# Editing a nanobody against ribosome-binding factor A

The target was ribosome-binding factor A from a Thermoprotei archaeon.

Target sequence: MEEAVAALLNALNEYLKVQGPRIISVLEITGQDRIRIEVRALYRYFEPTENFEKVSDVLREIIDKKLHGGLEKYGINLVAENDTLSLEVSKNYVKKLLNNLSSF

Starting nanobody, numbered sequentially along the chain: EVQLVESGGGQVETGGSLRLSCQASGSISSIVFMAWFRQRPGKEREFVATIFIALDDITYGSSVKGRFTISRDNAKSTVYLQMNSLKPEDTAVYYCYARTLRGTSWGQGTQVTVSS

Predicted complex (target, then binder):
Amino acid sequence: MEEAVAALLNALNEYLKVQGPRIISVLEITGQDRIRIEVRALYRYFEPTENFEKVSDVLREIIDKKLHGGLEKYGINLVAENDTLSLEVSKNYVKKLLNNLSSF
Amino acid sequence: EVQLVESGGGQVETGGSLRLSCQASGSISSIVFMAWFRQRPGKEREFVATIFIALDDITYGSSVKGRFTISRDNAKSTVYLQMNSLKPEDTAVYYCYARTLRGTSWGQGTQVTVSS
Repeated sequence: MEEAVAALLNALNEYLKVQGPRIISVLEITGQDRIRIEVRALYRYFEPTENFEKVSDVLREIIDKKLHGGLEKYGINLVAENDTLSLEVSKNYVKKLLNNLSSF
Repeated sequence: EVQLVESGGGQVETGGSLRLSCQASGSISSIVFMAWFRQRPGKEREFVATIFIALDDITYGSSVKGRFTISRDNAKSTVYLQMNSLKPEDTAVYYCYARTLRGTSWGQGTQVTVSS
């Protein structure tokens, strides 16, 4: 897995550890099976590395080097519209993440 | 598709200032980030500054940090590079760059010459 993809997934997963239960509840109520998470929301969950000081550094690397295939393997897509960049994430991804946290 | 038009280049003495402009047109709502690059004589094209649109997040190359400022005017779809305390080493062709999820666009470049 490319370092930039791993760094972004780590930030996403930390966000989902906190927000995932609410997200699942909303998706169940609305009948939707995907949600868009603005990358701005990942800022406080991002852990800097030697090569990536901030979320924007990671996102530029992924976009410039066309590494988004590493996200698509998990059903995660970048979506750019209306001056906003988001990760579109499946309900299954969120459920799988939360189930792993509840394992004994 | 995105088109970029640079302006503001020219000749200036050491210690002087210039302001470069880059006006974007076309599919401008699809732009994820814009940047300035430069190519100094006999050198490879190098990164100068970038602005990530969705985050209003700015990064500078180490050689220009503190002297150059990138900014944008949302109403005009224009990105600026304010260059202060210019040195002969800043002599280069400056290129505007725009990145979308689908591709890249480059401007034609504008010459900046800093005389001693």

Every structure and every effect on binding described here was predicted by computation rather than measured.

## Ala54Val

The first design made the edit Ala54Val in the binder's CDR2, where alanine lay against target Thr84 and hydrogen-bonded through its backbone to target Arg40. Predicted binding was weaker than for the starting nanobody, which remained the working design. The variant could not be placed reliably on the target; valine's branching next to the backbone may have suited this loop poorly.

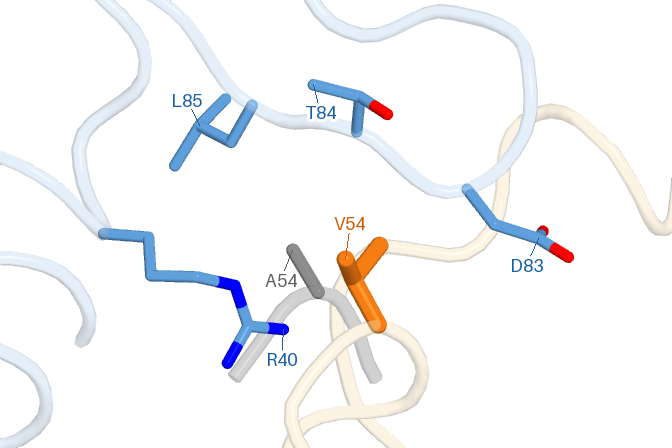
Ala54Val laid onto the earlier pose, with the old side chain gray, the new one orange and target Arg40, Asp83, Thr84 and Leu85 blue. The close-ups each come from a single predicted structure, whose polar contacts are dashed; the discussion ignores those that don't recur across predictions.

## Arg99Lys

Arg99Lys replaced a CDR3 arginine that rested on target Ile63, hydrogen-bonded to its backbone and formed a salt bridge with target Asp64. The computed verdict was worse, and arginine stayed. No dependable binding geometry emerged. Since lysine kept the charge, arginine's reach and flat, hydrogen-bonding guanidinium group probably mattered.

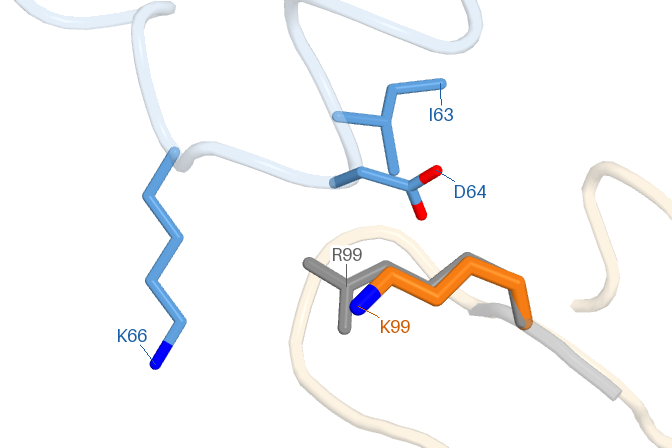
Arg99Lys beside target Ile63, Asp64 and Lys66.

## Phe33Tyr and Arg102Tyr

Phe33Tyr altered a CDR1 ring lying against target Arg60, while Arg102Tyr changed a CDR3 residue without a consistent partner. Modelled affinity improved, and both edits entered the working design. Binder Tyr33 kept the Arg60 contact and added packing and a hydrogen bond to target Asp64, a helical turn away. Binder Tyr102 found no steady partner, and binder Thr59 lost its hydrogen bond to target Lys54. The Tyr33 hydroxyl offered a plausible explanation, although neither edit was tested alone.

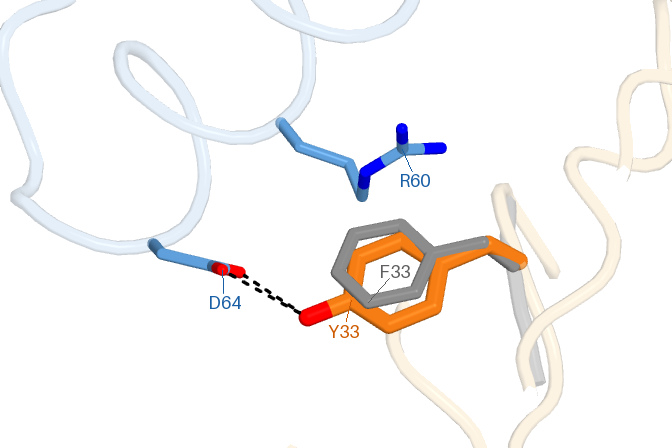
Phe33Tyr beside target Arg60 and Asp64.

## Ser29Asn and Tyr33Pro

Ser29Asn and Tyr33Pro both fell in CDR1, where the serine shared a backbone-to-backbone hydrogen bond with target Asn82 and the tyrosine engaged target Arg60 and Asp64. Expected binding went down sharply, and neither edit was kept. The complex was too uncertain to interpret. Proline removed the aromatic ring and may have distorted the backbone, but its effect could not be separated from asparagine's.

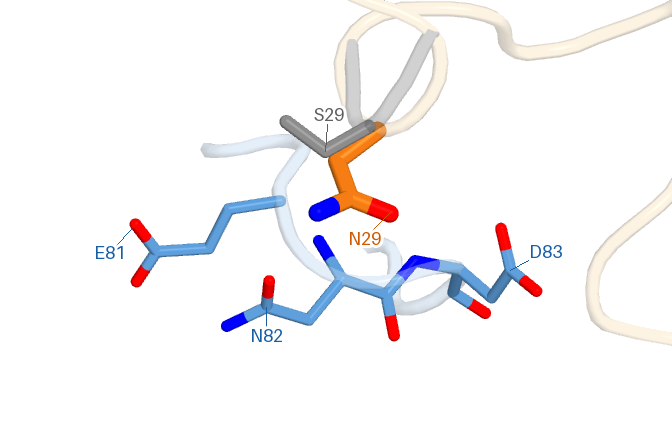
Ser29Asn laid onto the earlier pose, near target Glu81, Asn82 and Asp83.

## Ile53Leu

Ile53Leu exchanged a CDR2 residue touching target Asp83 for its isomer. Predicted binding strength seemed level with the working design, which retained isoleucine. Leucine also touched Asp83, suggesting tolerance of either shape. Elsewhere, binder Ser29 gained packing against target Asn82, while binder Leu55 and Asp57 lost their contacts with target Tyr43.

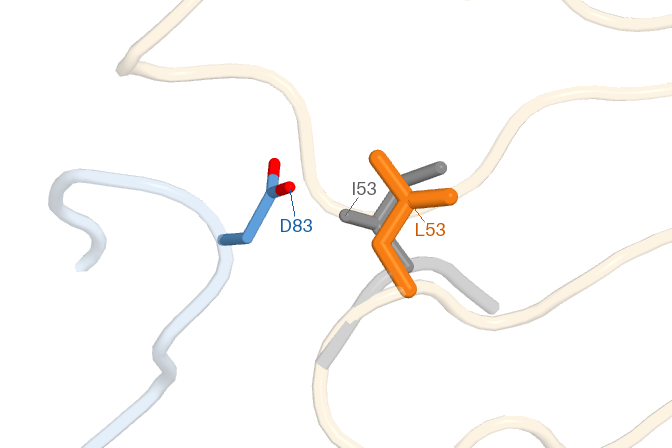
Ile53Leu beside target Asp83.

## Val32Leu and Asp57Gly

Val32Leu lengthened a CDR1 side chain seated against target Ile63 and Leu85. Alongside it, Asp57Gly removed a CDR2 aspartate that hydrogen-bonded to target Tyr43 and Ser56 and formed a salt bridge with target Lys54. The prediction was far worse, and the pair was discarded. No trustworthy arrangement was found; crowding at position 32, lost polar contacts at 57, or both could have been responsible.

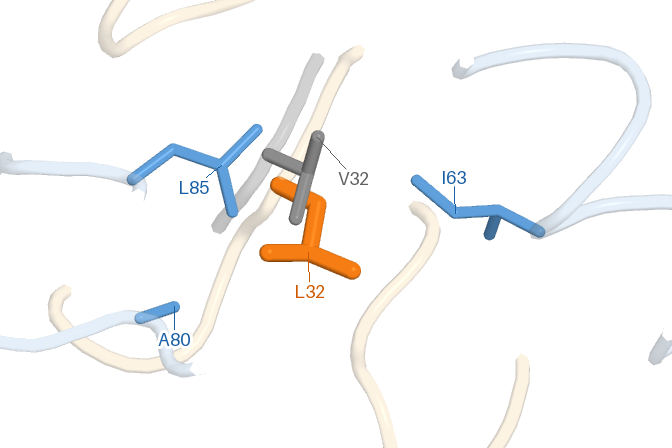
Val32Leu beside target Ile63, Ala80 and Leu85.

## Asp57Val

Asp57Val changed only that binder aspartate, the partner of target Tyr43, Lys54 and Ser56. Computed affinity declined steeply, so aspartate remained. The variant had no well-defined placement. Valine's side chain cannot accept hydrogen bonds, which probably made it a poor match for this polar patch.

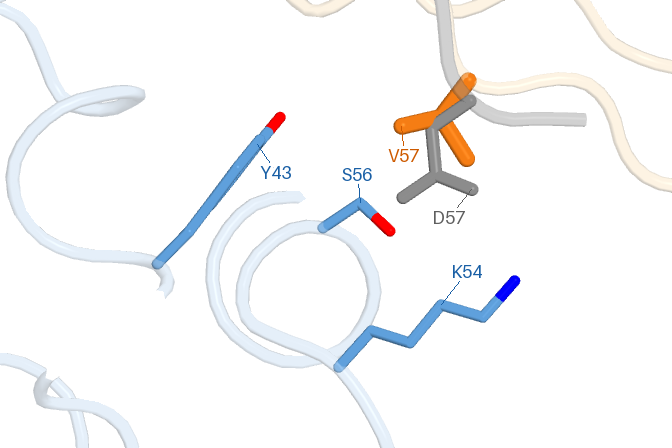
Asp57Val beside target Tyr43, Lys54 and Ser56.

## Ala54Arg, Asp57Trp, Arg99Tyr and Leu101Phe

This design combined Ala54Arg, Asp57Trp, Arg99Tyr and Leu101Phe. In CDR2, the alanine had contacted target Arg40, Thr84 and Leu85, and the aspartate the patch around target Ser56. In CDR3, the arginine had engaged target Ile63 and Asp64, and the leucine target Ile63, Leu78, Val79 and Ala80. Predicted binding dropped heavily, and all four edits were rejected. No reliable complex resulted. The bulky replacements may have been hard to accommodate, though none could be blamed individually.

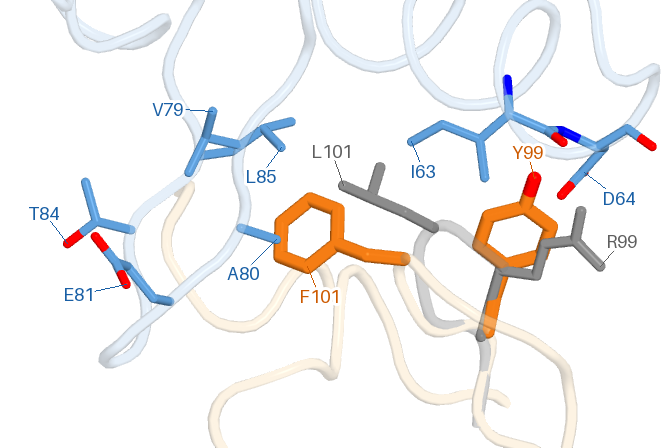
Leu101Phe and Arg99Tyr laid onto the earlier pose, near target residues including Ile63, Asp64, Val79 and Ala80.

## Ser30Gly

Ser30Gly trimmed a CDR1 residue that only grazed target Ala80. Modelled binding appeared stronger, and this became the working design. Glycine grazed Ala80 just as lightly, so the contacts did not explain the gain; greater backbone freedom was one possibility.

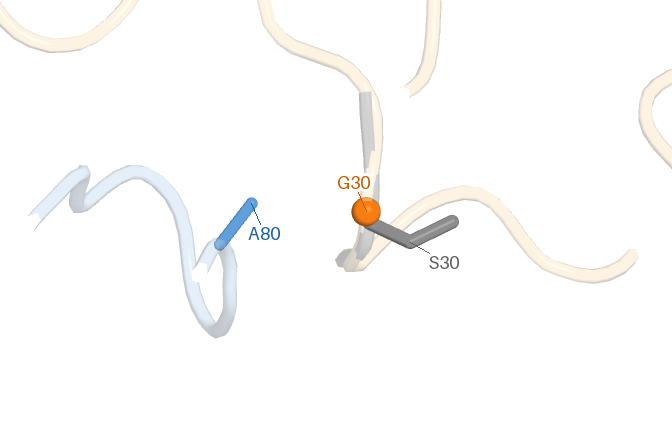
Ser30Gly beside target Ala80.

## Thr50Gln

Thr50Gln extended a CDR2 residue that scarcely reached target Arg60. The design was predicted to be worse, and threonine stayed. Glutamine did settle against Arg60, so the added contact left the decline unexplained. Confining a longer polar side chain may have cost more than it returned.

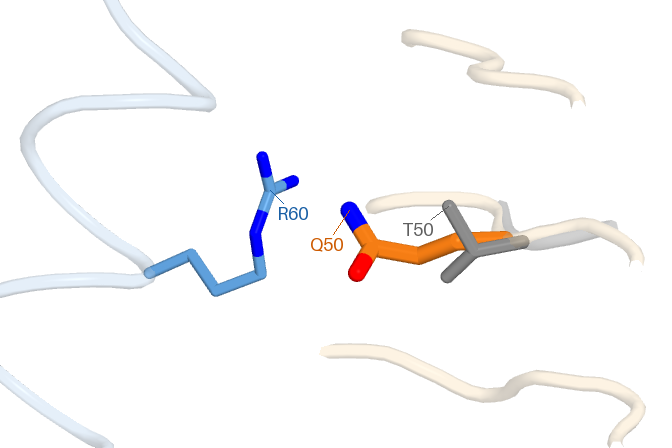
Thr50Gln beside target Arg60.

## Val32Met, Thr50Tyr, Phe52Ser and Arg99His

Val32Met, Thr50Tyr, Phe52Ser and Arg99His spanned all three binder loops. The valine had touched target Ile63, the threonine had brushed target Arg60, the phenylalanine had lain against target Ser56, Leu59 and Leu85, and the arginine had engaged target Ile63 and Asp64. In silico, affinity fell far below that of the working design, which was kept. With the binding geometry unresolved, the loss could not be traced to any one edit.

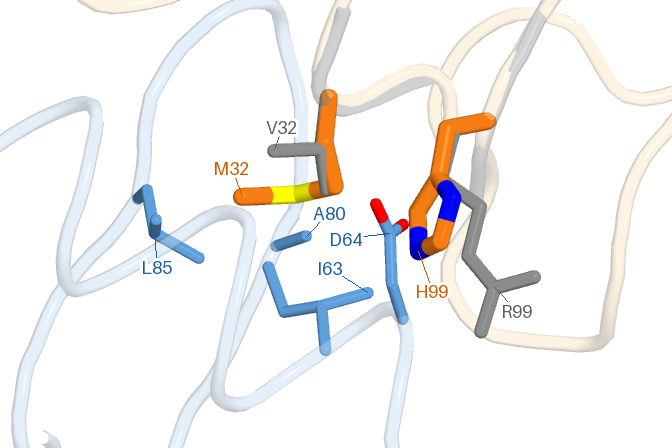
Val32Met and Arg99His laid onto the earlier pose, near target Ile63, Asp64, Ala80 and Leu85.

## Tyr33Leu

Tyr33Leu replaced the CDR1 tyrosine that lay across target Arg60 and Asp64 and hydrogen-bonded to the latter. Expected binding went down greatly, and tyrosine was retained. The new contacts could not be established. Leucine lacked both the hydroxyl and the flat face shared by phenylalanine and tyrosine, which probably suited packing against arginine.

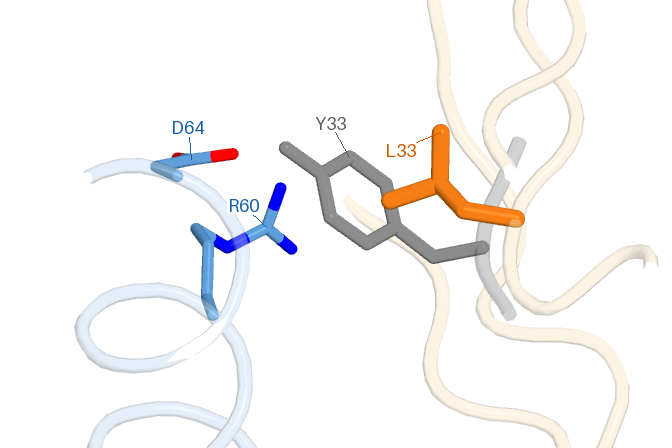
Tyr33Leu beside target Arg60 and Asp64.

## Asp57Glu and Leu101Arg

Asp57Glu lengthened the CDR2 acid facing target Tyr43, Lys54 and Ser56, while Leu101Arg replaced the CDR3 leucine resting on target Ile63, Leu78, Val79 and Ala80. Predicted binding strength was far lower, and neither edit was carried forward. No convincing placement emerged. A charge on that nonpolar patch was a likely liability, although glutamate's extra length could also have contributed.

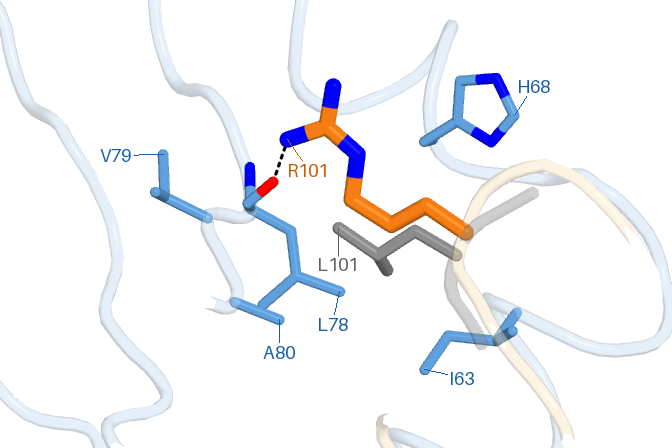
Leu101Arg beside target Ile63, His68, Leu78, Val79 and Ala80.

## Ser29Leu

Ser29Leu changed the CDR1 serine whose backbone hydrogen-bonded to that of target Asn82. The computed result was worse, so serine remained. Leucine only skimmed Asn82, and the bond was gone. A larger side chain had perhaps shifted the loop enough to break a main-chain interaction.

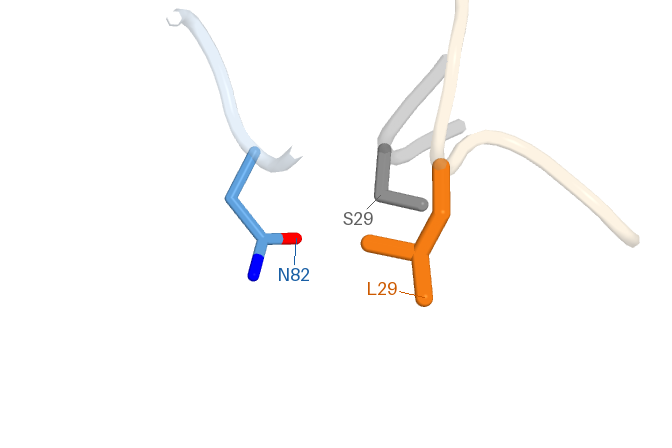
Ser29Leu beside target Asn82.

## Val32Leu

Val32Leu was next made alone, at the CDR1 position touching target Ile63. Modelled affinity declined severely, and valine stayed. The variant could not be positioned with confidence. Leucine was thus unfavorable even without Asp57Gly, suggesting that this site had little room for a longer side chain.

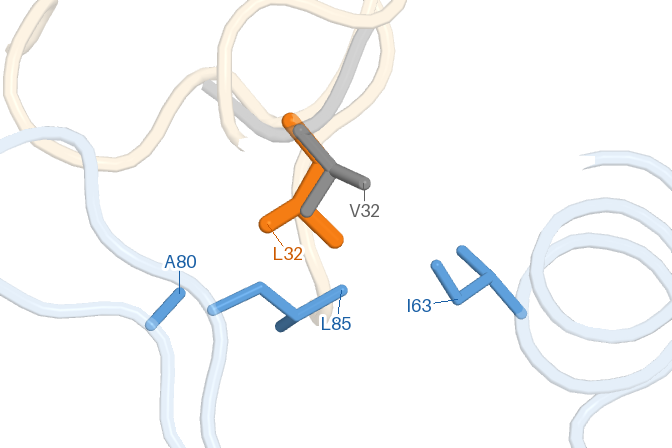
Val32Leu with target Ile63, Ala80 and Leu85.

## Phe52Ser

Phe52Ser, also now alone, removed the CDR2 ring that lay against target Ser56, Leu59 and Leu85. Predicted binding fell sharply, and the edit was dropped. Serine made no lasting contact, binder Ala54 lost its packing against target Thr84, and the binder's framework Arg72 lost a salt bridge to target Asp83. The ring probably served as a hydrophobic anchor between the target's helix and strand, holding neighboring contacts in place.

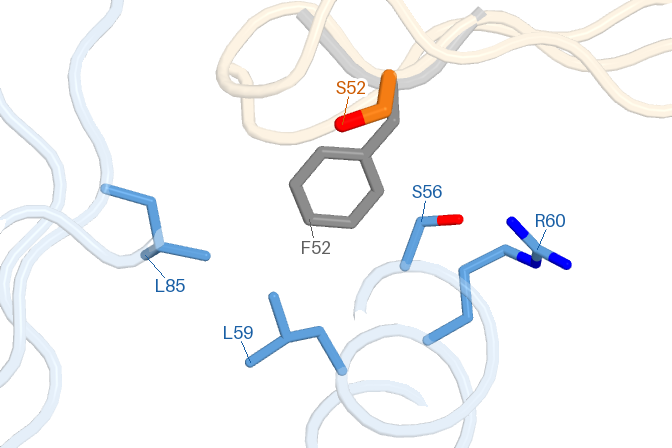
Phe52Ser beside target Ser56, Leu59, Arg60 and Leu85.

## Ala54Pro

Ala54Pro replaced the CDR2 alanine, which then rested on target Thr84 and Leu85. Computed binding strength was far higher, and proline joined the working design. It kept the same partners. Binder Leu101 gained a backbone hydrogen bond to target His68, while binder Asp57 lost its packing and salt bridge with target Lys54. These shifts did not readily explain so large a gain; proline may have fixed the loop in a favorable shape, as neither alanine nor valine could.

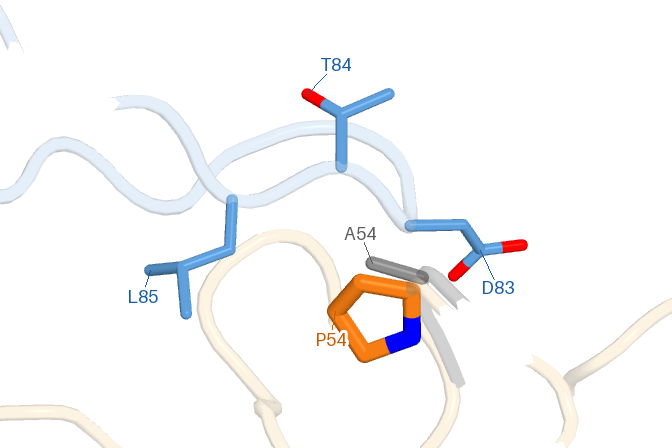
Ala54Pro beside target Asp83, Thr84 and Leu85.

## Ile28Thr, Thr100Leu, Gly103Ser and Thr104Glu

Ile28Thr in CDR1 accompanied Thr100Leu, Gly103Ser and Thr104Glu in CDR3. Binder Thr100 had brushed target Ile63, and the others had no regular partner. The prediction was better, and all four edits were adopted. The new residues remained equally peripheral. Binder Tyr102 gained packing against target His68, while binder Leu101 lost its backbone bond to that residue. Also lost were binder Ile58's backbone bond to target Lys54 and binder Arg99's salt bridge with target Asp64. The contacts gave no clear reason for the gain, which may have reflected a collective change in loop shape.

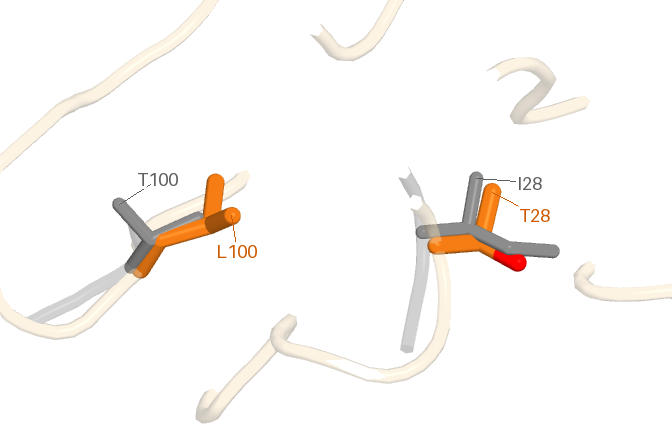
Thr100Leu and Ile28Thr, with no target residue close enough to be drawn.

## Pro54Phe

Pro54Phe replaced the CDR2 proline that touched target Thr84 and Leu85 and hydrogen-bonded through its backbone to target Arg40. In silico, affinity declined greatly, and proline was kept. Phenylalanine preserved the backbone bond but lay against target Asp83 and Thr84. Binder Ser29, Phe52 and Ile53 lost contacts with target Asn82, Leu85 and Asp83, respectively, although binder Asp57 and Ile58 regained hydrogen bonds to target Tyr43 and Lys54. The large ring probably displaced the binder from the target's strand and adjoining loop, while giving up proline's rigidity.

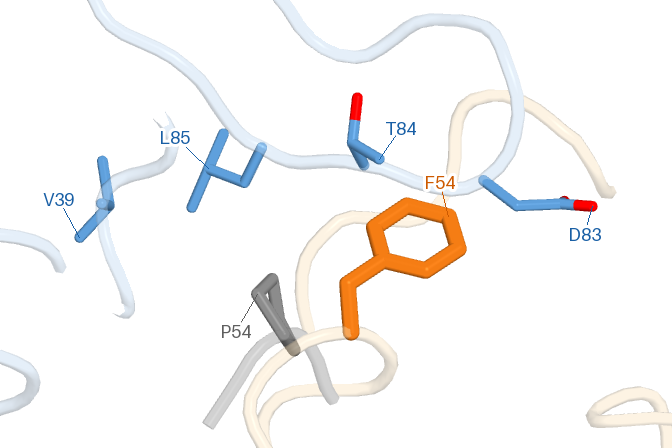
Pro54Phe beside target Val39, Asp83, Thr84 and Leu85.

## The retained edits

The best design carried Ile28Thr, Ser30Gly, Phe33Tyr, Ala54Pro, Thr100Leu, Arg102Tyr, Gly103Ser and Thr104Glu. It was predicted to bind far better than the starting nanobody, with a confidently modelled interface.

Final sequence: EVQLVESGGGQVETGGSLRLSCQASGSTSGIVYMAWFRQRPGKEREFVATIFIPLDDITYGSSVKGRFTISRDNAKSTVYLQMNSLKPEDTAVYYCYARLLYSESWGQGTQVTVSS

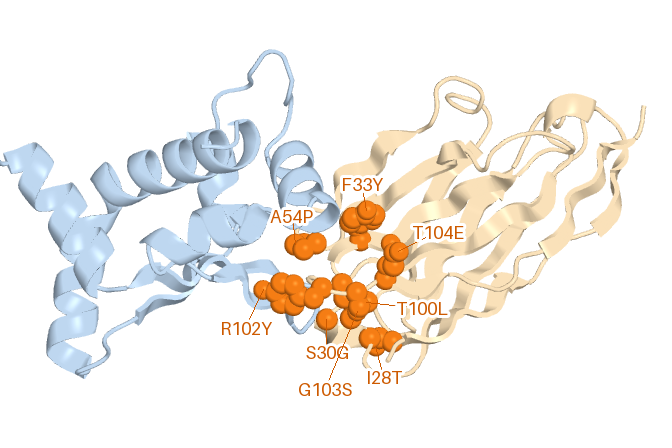
The final complex, with the target pale blue, the binder pale orange and side chains that differ from the start as orange spheres.

The predictions favored a binder with closely fitted nonpolar contacts across the target's helix and strands: an aromatic Phe52 against target Leu59 and Leu85, a compact Val32 against target Ile63, and a rigid Pro54 against target Thr84 and Leu85. Binder Leu101 covered target Ile63 and Leu78 to Ala80, although it was never edited alone.

Around these, the predictions favored specific hydrogen bonds, from binder Tyr33 to target Asp64, binder Asp57 to target Ser56, and binder Arg99 to the backbone of target Ile63. The salt bridges of Asp57 and Arg99 seemed less important, since each disappeared in an improved design. At the binder's periphery, serine at 29, glycine at 30 and threonine at 50 were preferred.

The changes to avoid, on these predictions, were leucine at binder positions 29, 32 or 33, glutamine at 50, serine at 52, valine or phenylalanine at 54, valine at 57, and even lysine at 99. Matching a residue's charge or hydrophobicity was often insufficient when its shape changed.